The target is a DUF6293 domain-containing protein from Archaea.

Target sequence: MNQKMKEIFLNEKPVMTLVTIRKSRKEIYGSIISRKIDTTYAHAVKIISQLEDEGLIKSEKQGRKKILTLTEKGERYADLFIEMLEMFEEEEEGASEGLSLSSQGSKLSDNTL

Starting binder sequence: SEKEEIQRLLARANALMLAIGEGNDSEFTKTSNKLKSSLRKISRNGKFRKIANGAIAIIDAMQAAGPTDAVLGAETVILAIYKMEDQ

Backbone model:
Amino acid sequence: MNQKMKEIFLNEKPVMTLVTIRKSRKEIYGSIISRKIDTTYAHAVKIISQLEDEGLIKSEKQGRKKILTLTEKGERYADLFIEMLEMFEEEEEGASEGLSLSSQGSKLSDNTL
Amino acid sequence: SEKEEIQRLLARANALMLAIGEGNDSEFTKTSNKLKSSLRKISRNGKFRKIANGAIAIIDAMQAAGPTDAVLGAETVILAIYKMEDQ
Repeated sequence: MNQKMKEIFLNEKPVMTLVTIRKSRKEIYGSIISRKIDTTYAHAVKIISQLEDEGLIKSEKQGRKKILTLTEKGERYADLFIEMLEMFEEEEEGASEGLSLSSQGSKLSDNTL
Repeated sequence: SEKEEIQRLLARANALMLAIGEGNDSEFTKTSNKLKSSLRKISRNGKFRKIANGAIAIIDAMQAAGPTDAVLGAETVILAIYKMEDQ
């Protein structure tokens, strides 16, 4: 079992890095990632390096920038994460529409964590 | 503390990355010199001396080659700084 892959899946920012690259219609590089996932450029460099080491991202230097693309493995993982995030949004939309949320729950406060 | 010194290194390295990406040659010189100064201070700690001296050598090479080709070197320096946290 790849322990580093488990650590990646438990952290939002590496997941959102893959998703951001997958959804982009434009060239993606480190400063774009840092802005999109709300972190420092230096921290984005660390995340990108971790994803490269696991074969999820590859990069190519173009002048002052390092352009990021997903590998075939990275695309597969990113697509699974996108599907997961869409499921989360569907659950959130159902809750905000005022539907009964659960037999254990009272209002909003029981589900704010 | 060592944690505060390492965070200062990361902040200065972040400024260096921004200068490279913006193509601001004056800011590249300023930020790379500030980062070297901080690395020289932390290199007095034997625990970090080898890593810090390696990072300084990379910055010297970046300055000699110019900022257009500096992105990979700057990223290598950032990763070296993160390795100091693992000490």

Every structure and binding outcome here is a computer prediction, not a measurement.

## Candidate 1: T68Y and E75Q

What happens if the binder takes T68Y in a loop and E75Q in helix 4?

Result: A large predicted loss, so the starting design stays. There, binder Thr68 hydrogen-bonds to target Arg64, while binder Glu75 rests against target Val45 and Lys66 and forms a salt bridge with the lysine. The candidate cannot be placed reliably on the target. Glutamine's lack of charge or tyrosine's bulk could be responsible.

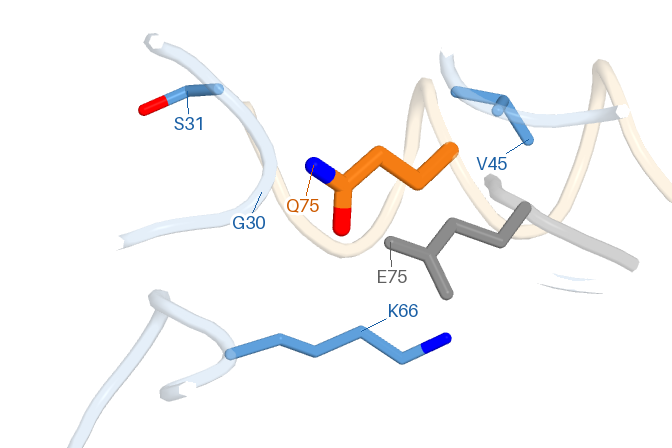
E75Q with the old side chain in gray, the new one in orange, and target Gly30, Ser31, Val45 and Lys66 in blue. In every panel, a dashed line is a polar contact in that particular model; a bond that most other predictions lack is treated as absent in the text.

## Candidate 2: E75S and Y82I

How do two smaller side chains on helix 4, E75S and Y82I, fare?

Result: The predicted loss is large, and neither is kept. Binder Tyr82 lies against target Ala42 and Lys46 beforehand, but no dependable complex emerges afterward. Serine cannot reproduce the salt bridge to target Lys66, and isoleucine lacks tyrosine's broad ring, so either may contribute.

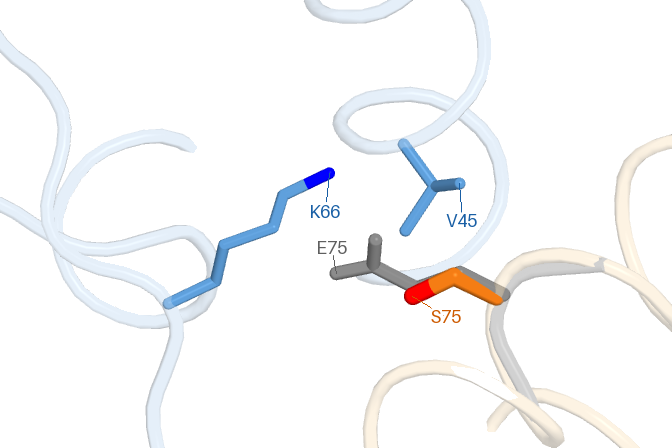
E75S overlaid on the earlier design's pose, beside target Val45 and Lys66.

## Candidate 3: G21Y

What if G21Y puts an aromatic ring on helix 1?

Result: A predicted gain makes this the best design so far. Binder Gly21 only grazes target Lys65, whereas Tyr21 settles against target Ser31 and Tyr41. The ring probably covers surface that glycine, having no side chain, leaves exposed. It joins binder Asn14, Met17 and Leu18 around the target's tyrosine.

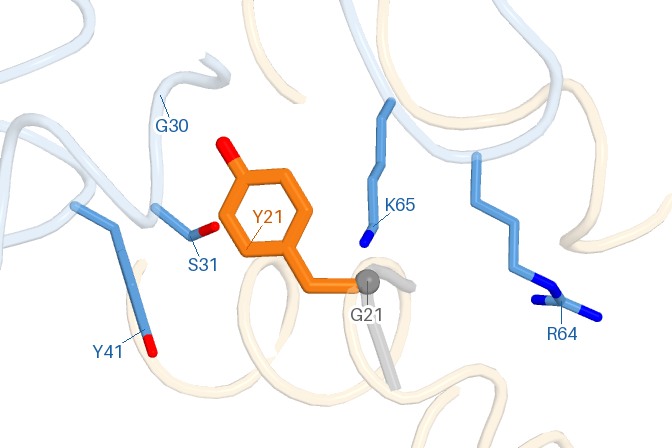
G21Y among target Gly30, Ser31, Tyr41, Arg64 and Lys65.

## Candidate 4: I20D and L79N

What follows when I20D in helix 1 and L79N in helix 4 make two hydrophobic positions polar?

Result: Both are dropped after a large predicted loss. In the best design so far, Ile20 only brushes target Arg64, while Leu79 sits against target Val45 and Ser49. The candidate's placement is too uncertain to read. Asparagine is plausibly a poor partner for the nonpolar valine, though the new aspartate may also hurt.

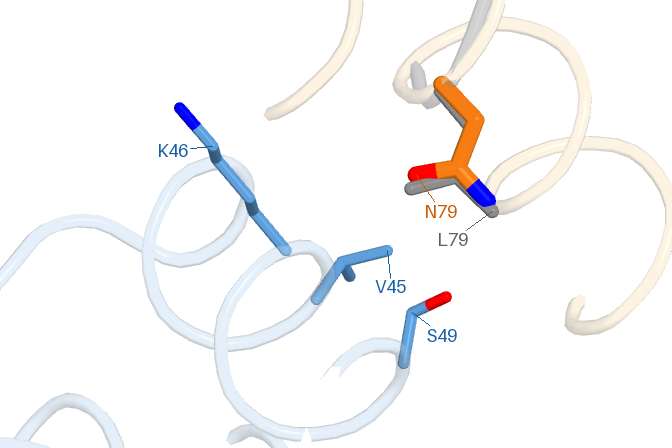
L79N superimposed on the earlier design's pose, with target Val45, Lys46 and Ser49.

## Candidate 5: N14D and A65K

Where do two new charges, N14D in helix 1 and A65K in helix 3, take the design?

Result: To a predicted gain, and both carry forward. Like the asparagine before it, binder Asp14 hydrogen-bonds to the backbone of target Tyr41 and Ala42 and leans on Tyr41. Binder position 65 makes no lasting target contact either way, so the contacts do not explain the gain. Aspartate may accept stronger hydrogen bonds from backbone NH groups, but neither mutation is tested alone.

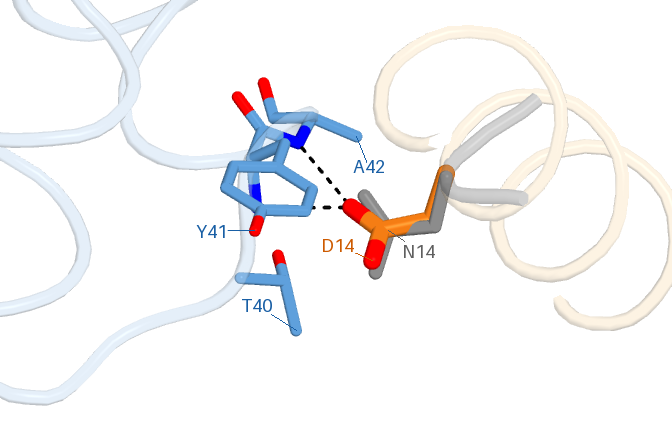
N14D next to target Thr40, Tyr41 and Ala42.

## Candidate 6: Y21M

How does a flexible side chain compare with a ring when helix 1 takes Y21M?

Result: It brings a large predicted loss, so Tyr21 stays. Binder Met21 still meets target Tyr41 but no longer reaches Ser31, and binder Leu18 also loses contact with Tyr41. Together with the glycine comparison, this suggests that a broad, rigid ring fits this patch best.

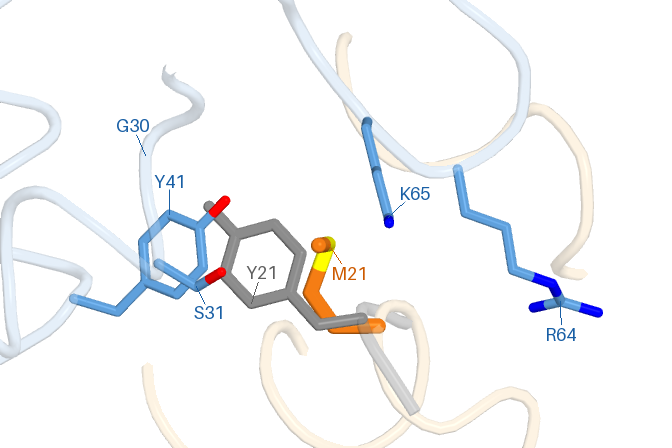
Y21M with target Gly30, Ser31, Tyr41, Arg64 and Lys65.

## Candidate 7: P67L and T68E

What do P67L and T68E do in the loop before helix 4?

Result: They yield a predicted gain and join the best design so far. Binder Pro67 hardly reaches target Arg64, but Leu67 lies against it. Binder Glu68 replaces threonine's hydrogen bond with packing and a salt bridge to the same arginine, which also gains a hydrogen bond to the backbone of binder Tyr21. Arginine has a nonpolar stem and a charged tip, so leucine and glutamate may complement it together.

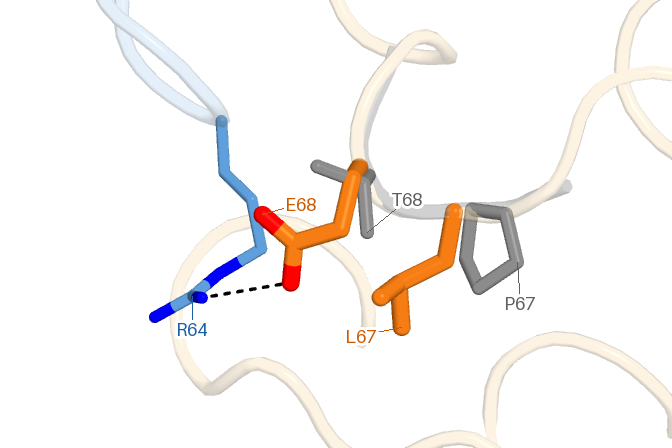
P67L and T68E around target Arg64.

## Candidate 8: E68D

Does shortening the loop's new acid with E68D make a difference?

Result: Predicted binding is essentially unchanged, and Glu68 is retained. Binder Asp68 gives up the packing and salt bridge with target Arg64, merely skimming that residue and target Lys61 and Gly63. The bridge therefore looks dispensable. A nearby negative charge may suffice, or binder Leu67 may supply much of the earlier gain.

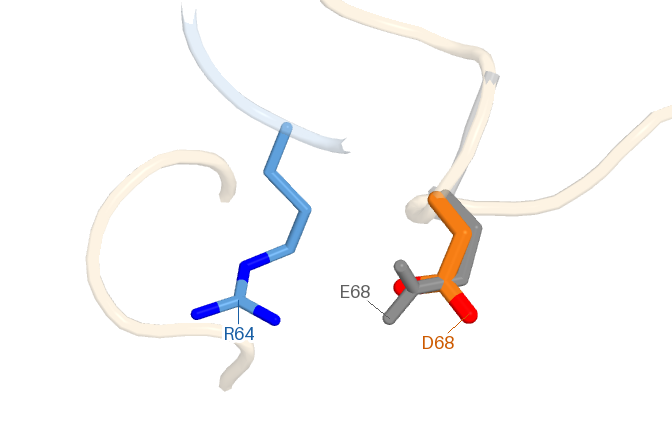
E68D beside target Arg64.

## Candidate 9: I78G and Y82E

How does helix 4 respond to I78G with Y82E?

Result: With a large predicted loss, and the pair is discarded. Binder Ile78 normally covers target Ala42 and Val45, while binder Tyr82 contacts target Ala42 and Lys46 and hydrogen-bonds to the His43 backbone. No trustworthy arrangement is found for the candidate. Both mutations remove nonpolar surface, and glycine may also loosen the helix.

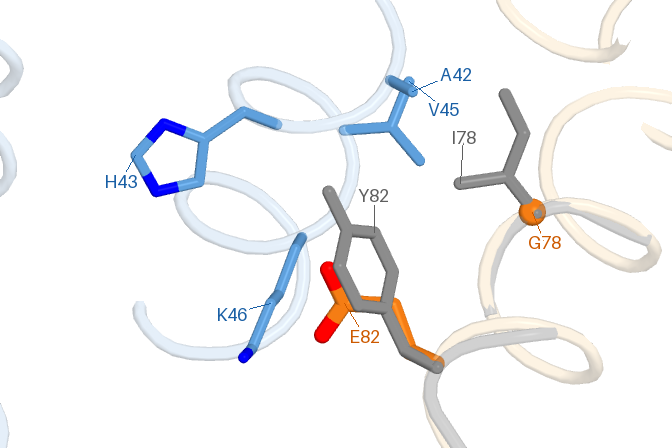
I78G and Y82E laid over the earlier design's pose, with target Ala42, His43, Val45 and Lys46.

## Candidate 10: V71T and L79D

What comes of adding polarity to helix 4 through V71T and L79D?

Result: A large predicted loss rules them out. Binder Thr71 trades valine's packing against target Lys61 and Arg64 for a hydrogen bond to the Arg64 backbone, and binder Asp79 scarcely meets target Val45 and Ser49. Binder Leu72 also leaves target Lys61 and Lys66, and binder Tyr21 loses its bond to Arg64. The new hydrogen bond apparently cannot repay so much lost packing.

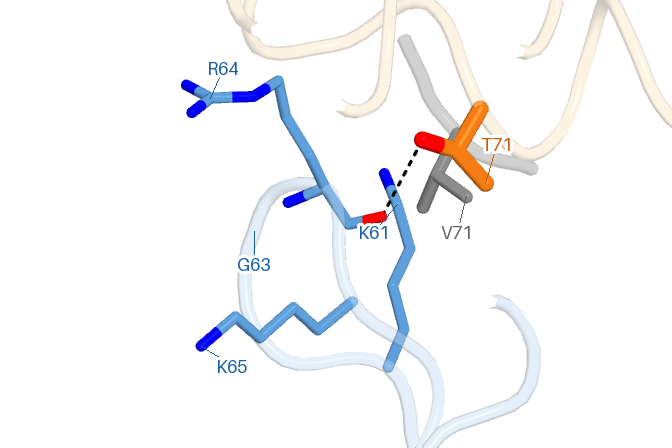
V71T near target Lys61, Gly63, Arg64 and Lys65.

## Candidate 11: D14K and E75D

What if D14K reverses a charge in helix 1 while E75D shortens an acid in helix 4?

Result: The candidate suffers a large predicted loss and is set aside. It has no reliable docked position. Lysine cannot accept hydrogen bonds from the backbone of target Tyr41 and Ala42 as aspartate can, and binder Asp75 may be too short to engage target Val45 and Lys66.

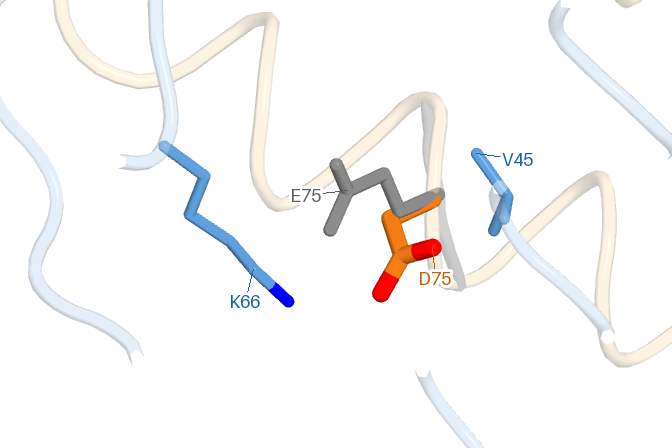
E75D mapped onto the earlier design's pose, with target Val45 and Lys66.

## Candidate 12: L67W

How does the loop take to a bigger side chain, L67W?

Result: The predicted loss is large, so Leu67 remains. Binder Trp67 still contacts target Arg64, but binder Ile20 and Glu68 stop packing against it, and the Glu68 salt bridge breaks. Since E68D sheds that bridge at no evident cost, a broader disturbance around the arginine is the likelier cause.

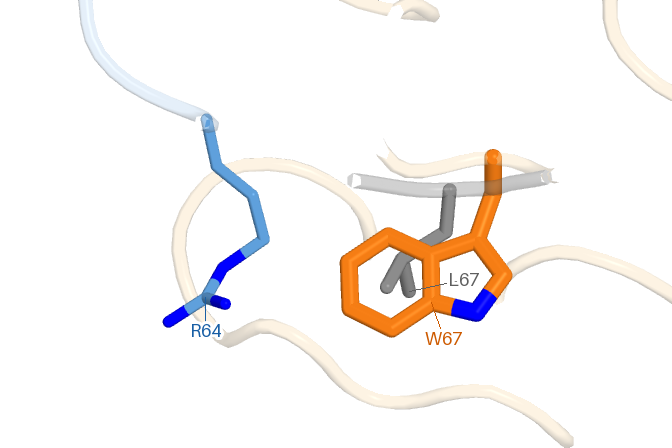
L67W alongside target Arg64.

## Candidate 13: D14L and E75W

What is the effect of swapping two acids for hydrophobic residues, D14L in helix 1 and E75W in helix 4?

Result: A large predicted loss, with neither mutation retained. The way this candidate meets the target is unresolved. Leucine's side chain cannot hydrogen-bond to the backbone of target Tyr41 and Ala42, nor can tryptophan form a salt bridge with target Lys66. Extra nonpolar surface seems no substitute for these polar pairings.

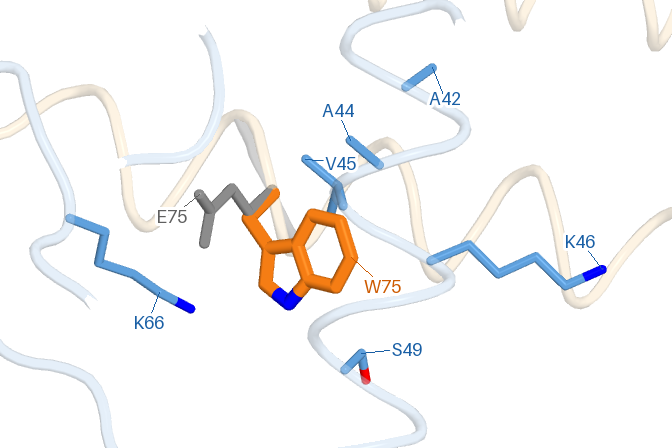
E75W overlaid on the earlier design's pose, amid target Ala42, Ala44, Val45, Lys46, Ser49 and Lys66.

## Candidate 14: D69A and I78L

How do D69A in the loop and I78L in helix 4 play out?

Result: They give a predicted loss and are not adopted. Binder Asp69 forms a salt bridge with target Lys61, which Ala69 only grazes. Binder Leu78 meets target Ala42 and Val45 just as isoleucine does. The missing bridge is the visible suspect, although leucine's different shape could also matter.

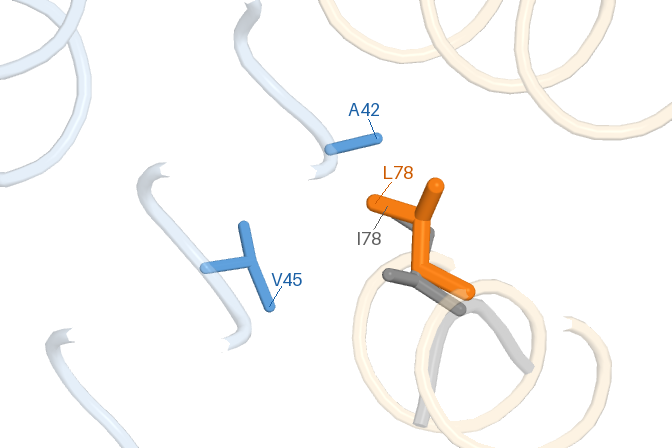
I78L beside target Ala42 and Val45.

## Candidate 15: G23S and L67Y

What about mutations in two separate loops, G23S and L67Y?

Result: A predicted loss leaves the best design so far in place. Binder position 23 stays at the fringe of target Arg64, and binder Tyr67 lies against the arginine as leucine does. However, binder Ile20 and Tyr21 lose their backbone hydrogen bonds to it, and Ile20 its packing. As with tryptophan, a ring at 67 may unsettle its neighbors, though serine could share the blame.

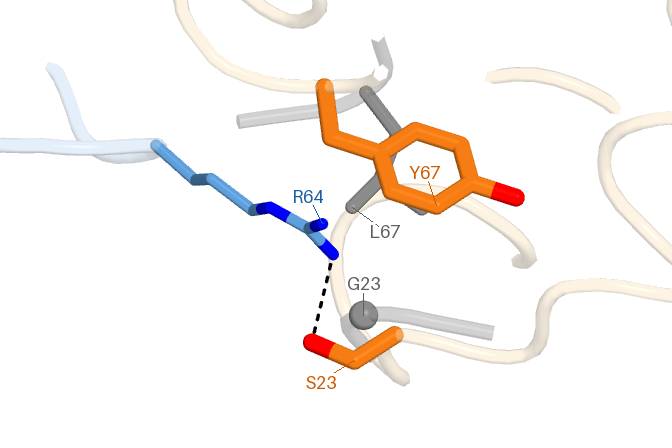
G23S and L67Y around target Arg64.

## Candidate 16: I20Y and E22Q

What do I20Y and E22Q bring to the end of helix 1?

Result: A predicted loss, and both are left behind. Binder Ile20 touches target Arg64 and bonds to it through its own backbone, whereas Tyr20 keeps touching but bonds to the arginine's backbone. Binder Gln22 loses glutamate's faint contact there. Arg64 also loses its hydrogen bond with binder Tyr21, salt bridge with Glu68 and packing with Val71, perhaps because the larger ring displaces it.

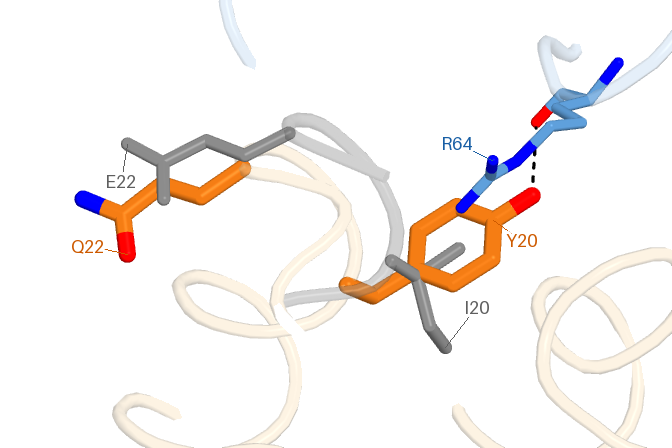
I20Y and E22Q near target Arg64.

## Candidate 17: L67I and I78L

Does it matter if L67I in the loop and I78L in helix 4 change only side-chain branching?

Result: Yes, the pair produces a predicted loss and is rejected. Binder Ile67 still meets target Arg64, binder Leu78 still meets target Ala42 and Val45, and binder Glu68 even gains a backbone hydrogen bond to target Lys61. These contacts do not account for the loss. I78L recurs from candidate 14, but is never isolated.

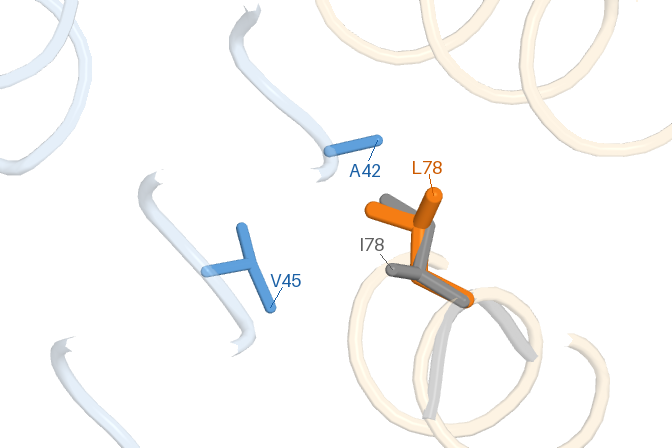
I78L with target Ala42 and Val45.

## Candidate 18: V71D

What happens when V71D places an acid early in helix 4?

Result: A large predicted loss follows, and Val71 stays. Binder Asp71 forms a salt bridge with target Lys61 in place of valine's packing against Lys61 and Arg64, and binder Asp69 now leans on that lysine. Yet target Arg64 loses its packing with binder Ile20 and Leu67 and its hydrogen bond with Tyr21. Valine probably supports this cluster in a way that charge pairing cannot.

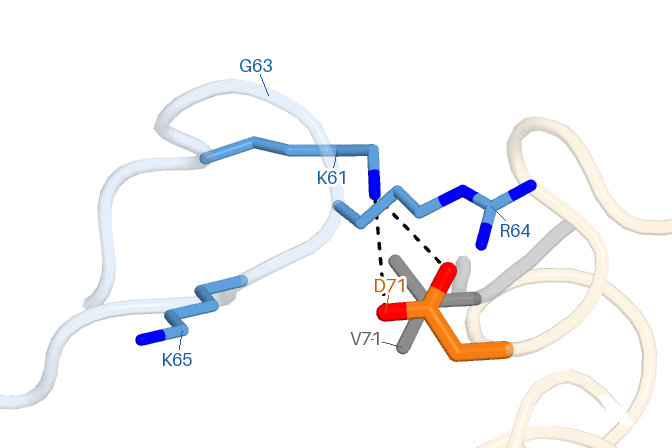
V71D among target Lys61, Gly63, Arg64 and Lys65.

## What the target wants

The best design overall is candidate 7, carrying G21Y, N14D, A65K, P67L and T68E. It shows a large predicted gain over the start, and its interface is modelled with confidence.

Final binder sequence: SEKEEIQRLLARADALMLAIYEGNDSEFTKTSNKLKSSLRKISRNGKFRKIANGAIAIIDAMQAKGLEDAVLGAETVILAIYKMEDQ

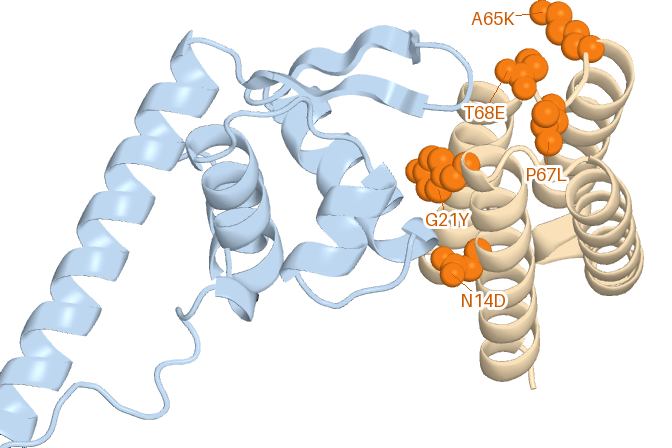
The final complex, with the target pale blue, the binder pale orange and side chains that differ from the start as orange spheres.

Around target Tyr41, the predictions favor an aromatic ring at binder position 21, the best-isolated preference, alongside nonpolar Met17 and Leu18. Binder position 14 appears to suit a small hydrogen-bond acceptor facing the target's backbone.

Around target Arg64, they favor moderately sized aliphatic side chains: binder Ile20, Leu67 and Val71. Either acid serves at binder position 68, and binder Asp69 pairs with target Lys61.

Along helix 4, they favor keeping binder Leu72 against target Lys61 and Lys66, binder Glu75 paired with Lys66, and binder Ile78, Leu79 and Tyr82 over the target helix from Ala42 to Ser49. This advice rests on contacts and paired mutations, so individual contributions are less certain.

The predictions disfavor large rings at binder position 67 and possibly 20, polar replacements in the hydrophobic contacts, and combinations that replace Glu75. Even on this positively charged surface, a new salt bridge seems a poor trade for snug nonpolar packing.